Mutating a nanobody against a Shewanella DUF6916 protein

The nanobody covers a patch of helix, strands and loops on a DUF6916 domain-containing protein from Shewanella, where hydrophobic side chains lie among polar and charged ones.

Target sequence: MKLYTINNLIALLGEHITLTDSQGSRLQLVIHSVEQGVQRVPEWEAFALYLLGQENIRVPQGSYLFEHPALGAETLFISPKSQLEYEIVFNRRVD

Starting nanobody: QVQLVESGGGLVQAGGSLRLSCVVSGSYFDSFVMGWYRQAPGKQRELVAAIVSDDTTNYVDSVKGRFTISKDNAKKTVYLQMNSLKPEDTADYFCNLKTKRSPYSKVWGQGTQVTVSS

Backbone model:
């Protein structure tokens, strides 16, 4: 998760990121937007990444492998927010 | 700064058609996704149609085959052609676009109201 920073994600807006499920099926989503959390707590960073999905495929809520050359490979929990929009929430301690 | 002005809404009978327009002022280049959202009373704003920079389009099931998103880069305008309108399509409609220069998508215009009567 080290490379999943707000600044790195903003630089990658519009690019595709690859999701791989436990069966090895791959899906591309678009890095759509980043939103900072409403509450700010010292020593903690909170933001959400929004991904644009594909109309013919629904991704159930769960953890999947995500890959992008500039972000590496990470297992992340994704939640559907609508038919086309998905959310990954980041909440981590900042050293 | 980007500004978005939606127009083309109105009152229409079920089965009718409307064409929504979204005029973009300010920077239009570097747009990578343009979308139409709708918000019915008491509901959250929901993306219903999107067009990506490679011209790929995506629609939610409830509008697929009835709505068409398109763009005219010369006019800096995004369109939503809505055919075979249903009372369930009644909502405020908003456009939005994503660019690297406006990465936080918190700015919304006033929208344009679509009311479909039975």
């Amino acid at each position: 998760m080290k490379l999943y920073t707000i600044n790195n994600l903003i630089a990658l807006l519009g690019e595709h990121i690859t999701l791989t499920d436990s069966q090895g099926s791959r899906l591309q989503l678009v890095i759509h937007s980043v939103e900072q959390g409403v509450q700010r707590v010292p020593e903690w960073e909170a933001f959400a990444l929004y991904l644009l999905g594909q109309e013919n495929i629904r991704v159930p809520q769960g953890s999947y492998l995500f890959e992008h050359p500039a972000l590496g490979a990470e297992t992340l929990f994704i939640s559907p927010k609508s038919q086309l929009e998905y959310e990954i929430v980041f909440n981590r301690r900042v050293d | 700064q980007v500004q978005l002005v939606e127009s083309g809404g109105g009152l229409v009978q079920a089965g009718g058609s409307l064409r929504l327009s979204c005029v973009v002022s300010g920077s239009y280049f570097d747009s990578f996704v343009m979308g139409w959202y709708r918000q019915a009373p008491g509901k959250q704003r929901e993306l219903v149609a999107a067009i990506v920079s490679d011209d790929t389009t995506n629609y939610v099931d409830s509008v697929k085959g009835r709505f068409t998103i398109s763009k005219d880069n010369a006019k800096k305008t995004v369109y939503l052609q809505m055919n075979s309108l249903k009372p369930e399509d009644t909502a405020d409609y908003f456009c939005n676009l994503k660019t690297k220069r406006s990465p936080y998508s918190k700015v919304w215009g006033q929208g344009t109201q679509v009311t479909v009567s039975s």

Numbering runs sequentially along each chain, without an antibody scheme. Target residues are marked as such, and all others are the nanobody's. All structures and effects on binding are computed, not measured. Each mutant is built on and compared with the reference, the best design so far.

What does Y59F/P103W do to the starting design? In CDR2, Y59 makes a backbone hydrogen bond to target E55, and in CDR3, P103 rests on target I10. The pair is predicted to be helpful and becomes the reference. F59 keeps the bond, while W103 spreads over target I6, I10 and V34, plausibly burying more hydrophobic surface. Elsewhere, F32 loses its packing, V52 meets target G14, and S31 and N58 bond to the target's backbone, so the credit is hard to assign.

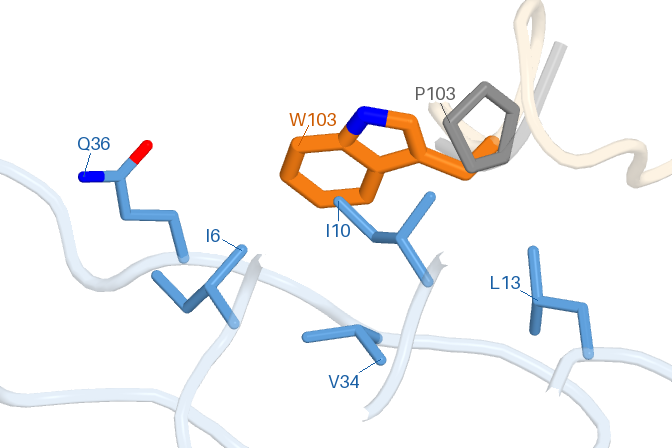
P103W beside target I6, I10 and V34, with the old side chain gray, the new one orange and target residues blue. Dashes in these pictures mark polar contacts in a single prediction; the description keeps to bonds found in a majority of the models.

How does S31I/K100I fare, given that S31 in CDR1 bonds to the backbone of target L13 and K100 in CDR3 grazes target I10, A11 and L13? It scores far below the reference, with no reliable binding pose. Isoleucine has no hydroxyl to replace the serine's, though either mutation could be responsible.

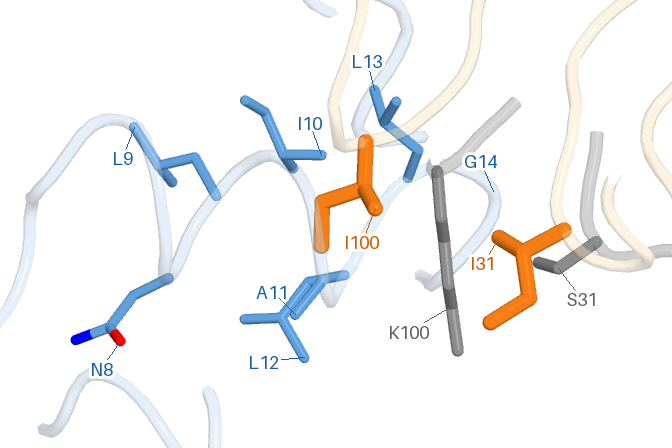
S31I/K100I laid onto the earlier pose, near target I10, A11 and L13.

What about F59K/T99S, where F59 holds the backbone bond to target E55 and T99 in CDR3 brushes target L13? This is predicted to be very harmful, and the pose becomes uncertain. A lysine near a glutamate sounds attractive, but the existing bond uses the backbone and does not guarantee a salt bridge.

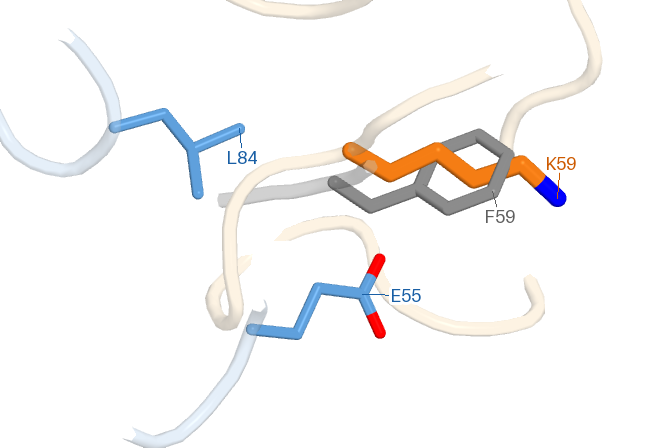
F59K with target E55 and L84.

What follows from T56L/T57K in CDR2, where T56 lies against target H16 and T57 just reaches target E55? The mutant scores far below the reference and cannot be placed with confidence. Threonines favor extended backbone, so losing both may unsettle the loop.

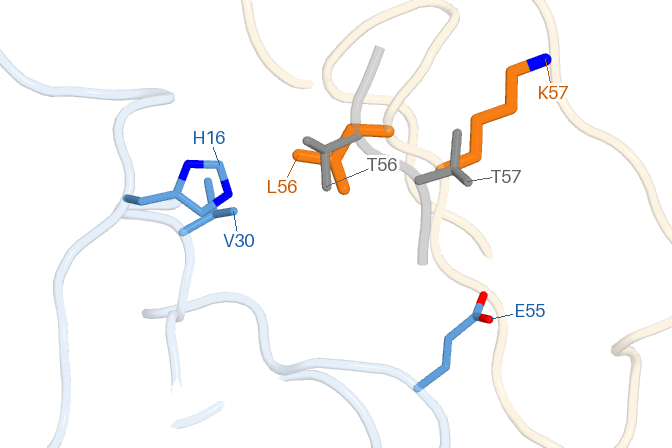
T56L/T57K with target H16, V30 and E55.

How does V33I/S105N compare, when V33 in CDR1 sits on target H32 and S105 in CDR3 has no lasting contact? It scores below the reference. I33 adds target V30 and F32 meets target L13 and G14, but S31 loses its hydrogen bond and V52 leaves target G14 and V30. The extra methyl group may displace neighboring contacts.

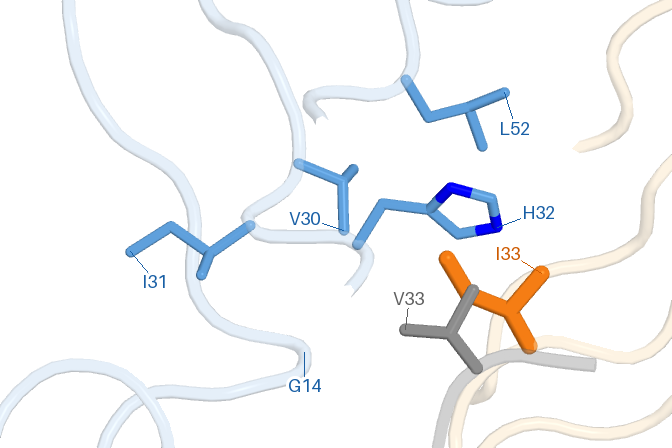
V33I with target G14, V30 and H32.

What is the effect of F59P/K98S, with F59 bonded to target E55 and K98 in CDR3 lying against target S33? The prediction is very harmful, with no dependable pose. Proline restricts the backbone and lacks an amide hydrogen, while serine lacks lysine's reach, and either could matter.

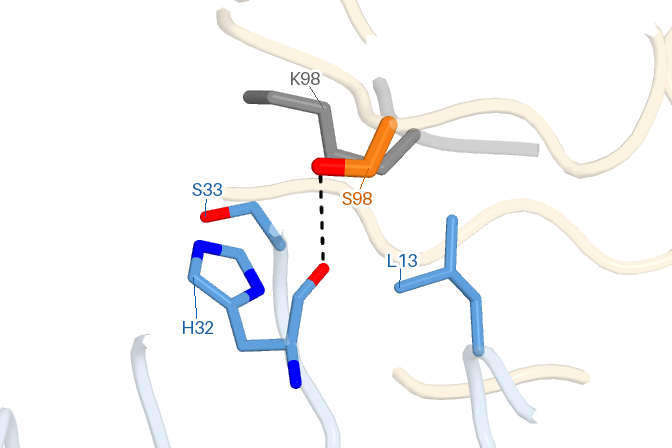
K98S with target L13, H32 and S33.

And V52Y/K100M, where V52 in CDR2 nestles against target G14 and V30, and K100 skims the target around I10? It falls far below the reference, and no convincing pose emerges. Tyrosine may be too bulky for the valine's place, although the loss of lysine's charge could also contribute.

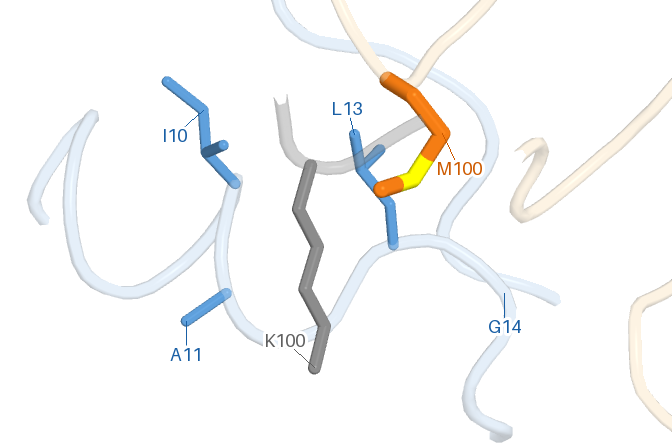
K100M laid onto the earlier pose, near target I10, A11 and L13.

What happens with F59M/K98N, at the same contacts with target E55 and S33? It is predicted to be harmful, and its placement is unreliable. Both mutants that shorten K98 lose ground, suggesting that its length matters, but both also change F59.

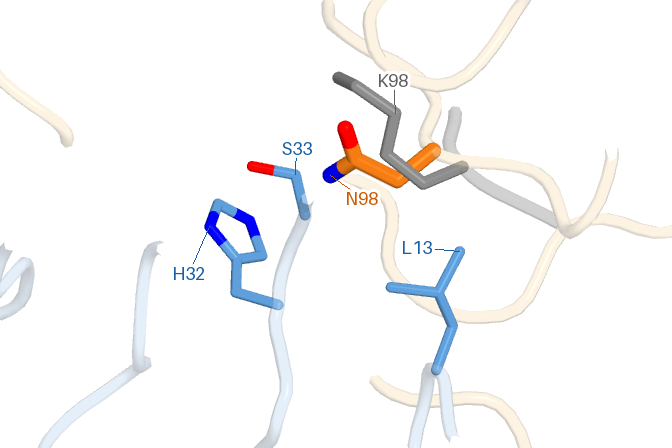
K98N with target L13, H32 and S33.

Where does S31G/D54N land, given that S31 bonds to target L13 and D54 in CDR2 bonds to target H16? It scores below the reference, without a trustworthy pose. Glycine removes a hydroxyl and asparagine removes a negative charge, so either polar contact may suffer.

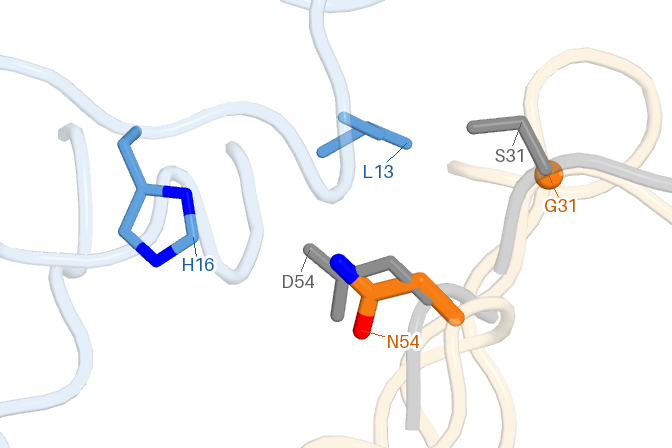
S31G/D54N with target L13 and H16.

What comes of N58S/W103P/Y104F? N58 in CDR2 bonds to the backbone of target G53 and touches target L84, W103 covers target I6, I10 and V34, and Y104 has no stable contact. The mutant scores above the reference and replaces it. S58 keeps both contacts, P103 retains only target I10, and F104 settles on target I10, V34 and Q36. The phenylalanine may take over part of the tryptophan's role.

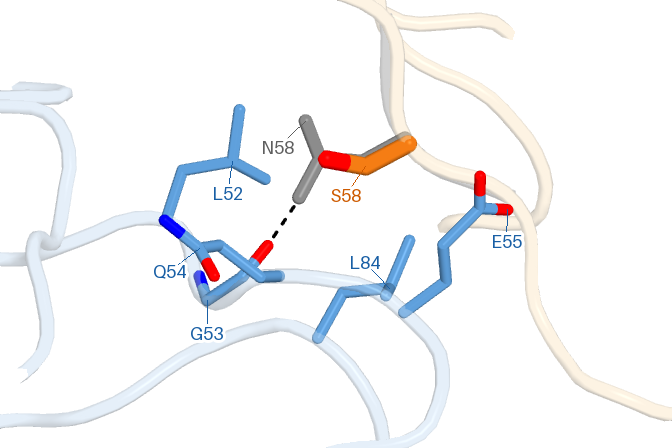
N58S with target L52, G53 and L84.

How does S58A/F104R perform, with S58 on target G53 and L84, and F104 on target I10, V34 and Q36? It is predicted to be helpful and is carried forward. A58 stays on target L84 without the hydrogen bond, and R104 has no steady partner. These contacts do not explain the gain.

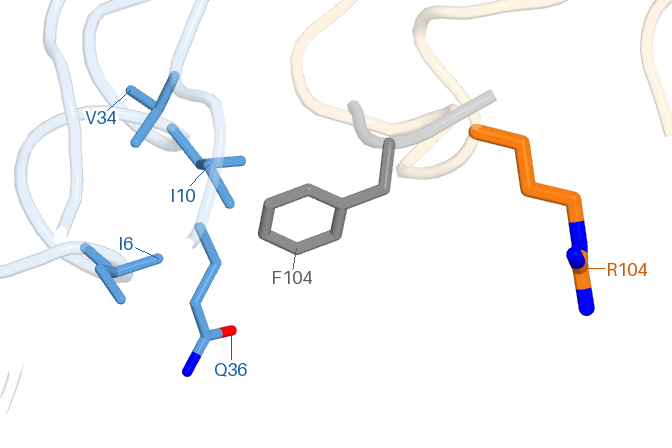
F104R with target I10, V34 and Q36.

What about F59L/P103Y, where F59 still bonds to target E55 and P103 now has no persistent contact? This mutant scores above the reference and takes its place. L59 preserves the backbone bond, and Y103 reaches target I10. Covering that hydrophobic residue again is a plausible reason, though the leucine may contribute.

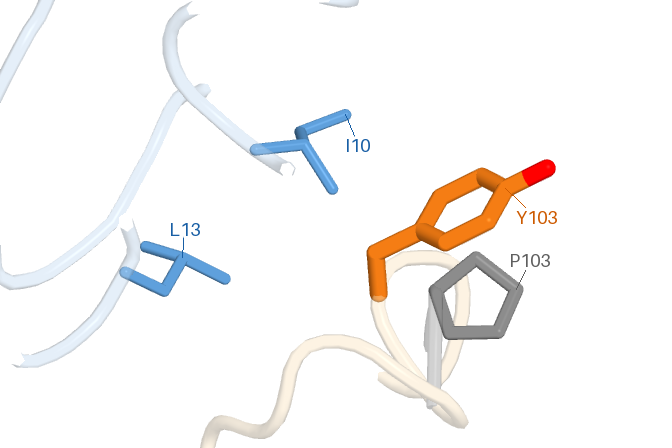
P103Y with target I10 and L13.

What does V33I/L59F/Y103F bring, when these positions touch target H32, E55 and I10, respectively? It is predicted to be harmful. F59 keeps the backbone bond, F103 extends to target I6 and V34, I33 adds target G14 and V30, and K98 gains target H32. Yet S31 loses its hydrogen bond, as in the earlier V33I mutant, which casts suspicion on the isoleucine.

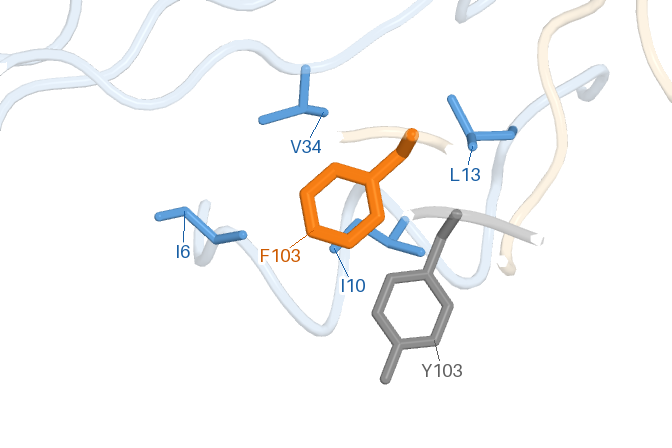
Y103F with target I6, I10 and V34.

How does S31K/Y103W compare, with S31 bonded to the backbone of target L13 and Y103 on target I10? It scores above the reference and succeeds it. K31 trades the backbone bond for packing and a salt bridge with target E15, and W103 spans target I6, I10 and V34. Both the charge pairing and the broader ring may help.

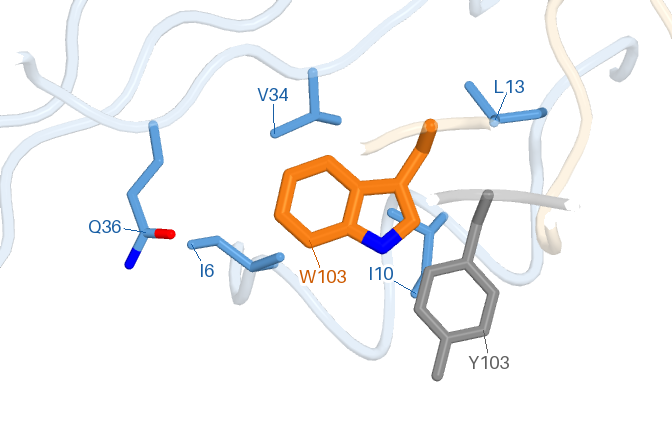
Y103W with target I6, I10 and V34.

What results from V33P/D54N/T99V, where V33 rests on target H32, D54 bonds to target H16 and T99 grazes target L13? The combination is predicted to be very harmful and yields no credible pose. Proline could distort the end of CDR1, but D54 also loses its charge and T99 its hydroxyl.

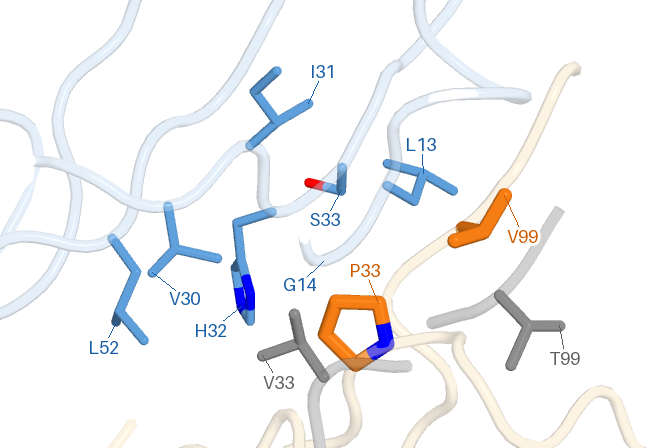
V33P/T99V with target L13, V30 and H32.

And A50G/D54S in CDR2, with A50 against target L52 and D54 bonded to target H16? It scores far below the reference. G50 has no steady contact, S54 only brushes target G14, V52 leaves target V30, and T56 leaves target H16. Trimming both side chains appears to loosen the loop's hold.

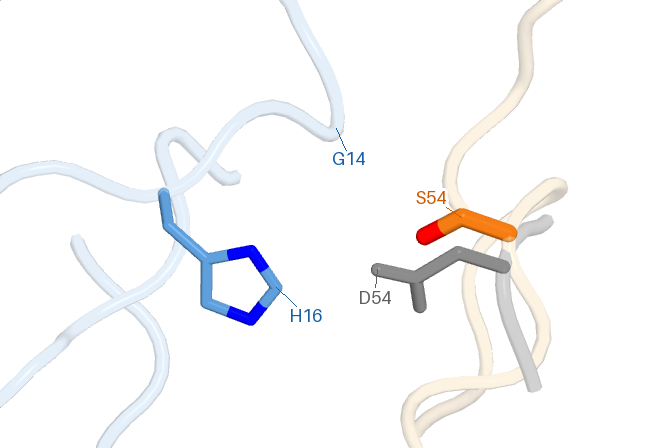
D54S with target G14 and H16.

What is the effect of K31H/F32I in CDR1, where K31 pairs with target E15 and F32 skims target G14? The pair is predicted to be harmful. I32 meets target L13 and K64 gains a salt bridge to target E55, but H31 finds no lasting partner. Shorter and mostly neutral, histidine probably cannot replace lysine opposite the glutamate.

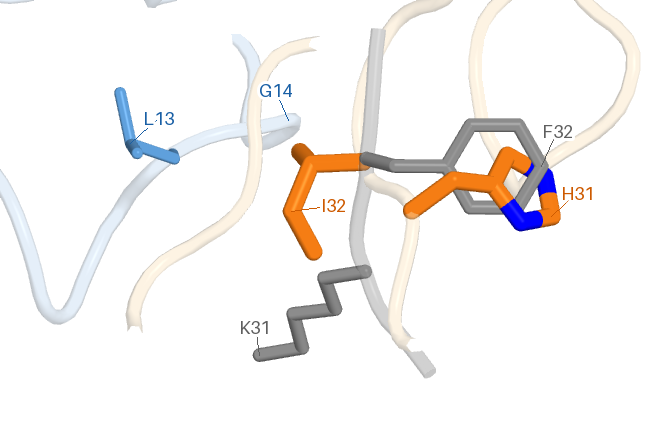
K31H/F32I near target L13 and G14, with the old nanobody laid onto the new pose.

The best design is S31K/N58A/Y59L/P103W/Y104R relative to the start. It scores far above the starting nanobody, and its interface is predicted with confidence.

Final nanobody: QVQLVESGGGLVQAGGSLRLSCVVSGSYFDKFVMGWYRQAPGKQRELVAAIVSDDTTALVDSVKGRFTISKDNAKKTVYLQMNSLKPEDTADYFCNLKTKRSWRSKVWGQGTQVTVSS

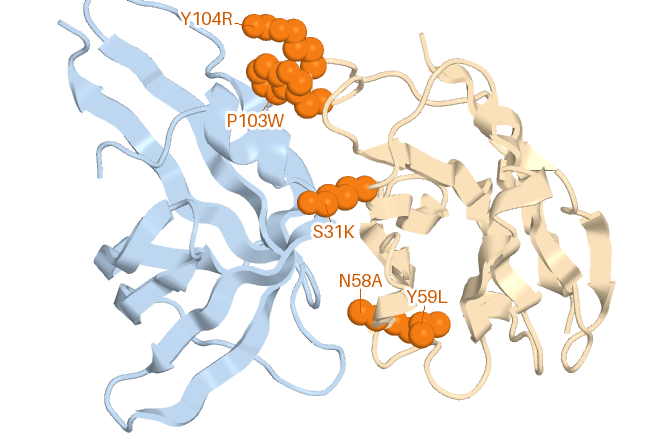
The final complex, with the target pale blue, the nanobody pale orange and side chains that differ from the start as orange spheres.

The predictions favor an aromatic ring from CDR3 over target I6, I10 and V34, best supplied here by W103, and a long cation at position 31 facing target E15. Beside the ring, R104 hydrogen-bonds to target Q36 in the final model. They also favor compact side chains at V33, A50, V52 and A58, against target H32, L52, V30 and L84, respectively, with D54 and T56 meeting target H16. Position 59 bonds to target E55 through its backbone and accommodates tyrosine, phenylalanine or leucine. The framework, never mutated here, contributes L47 and V60 on target L84, and a salt bridge from D61 to target R58.

Since mutations always come in groups, the cautions are tentative. The predictions disfavor enlarging V33 or V52, putting proline at 33 or 59, putting lysine or methionine at 59, trimming A50, and replacing D54, the T56/T57 pair, K98 or K100. Added packing is best avoided when it costs a neighboring polar contact and supplies no replacement.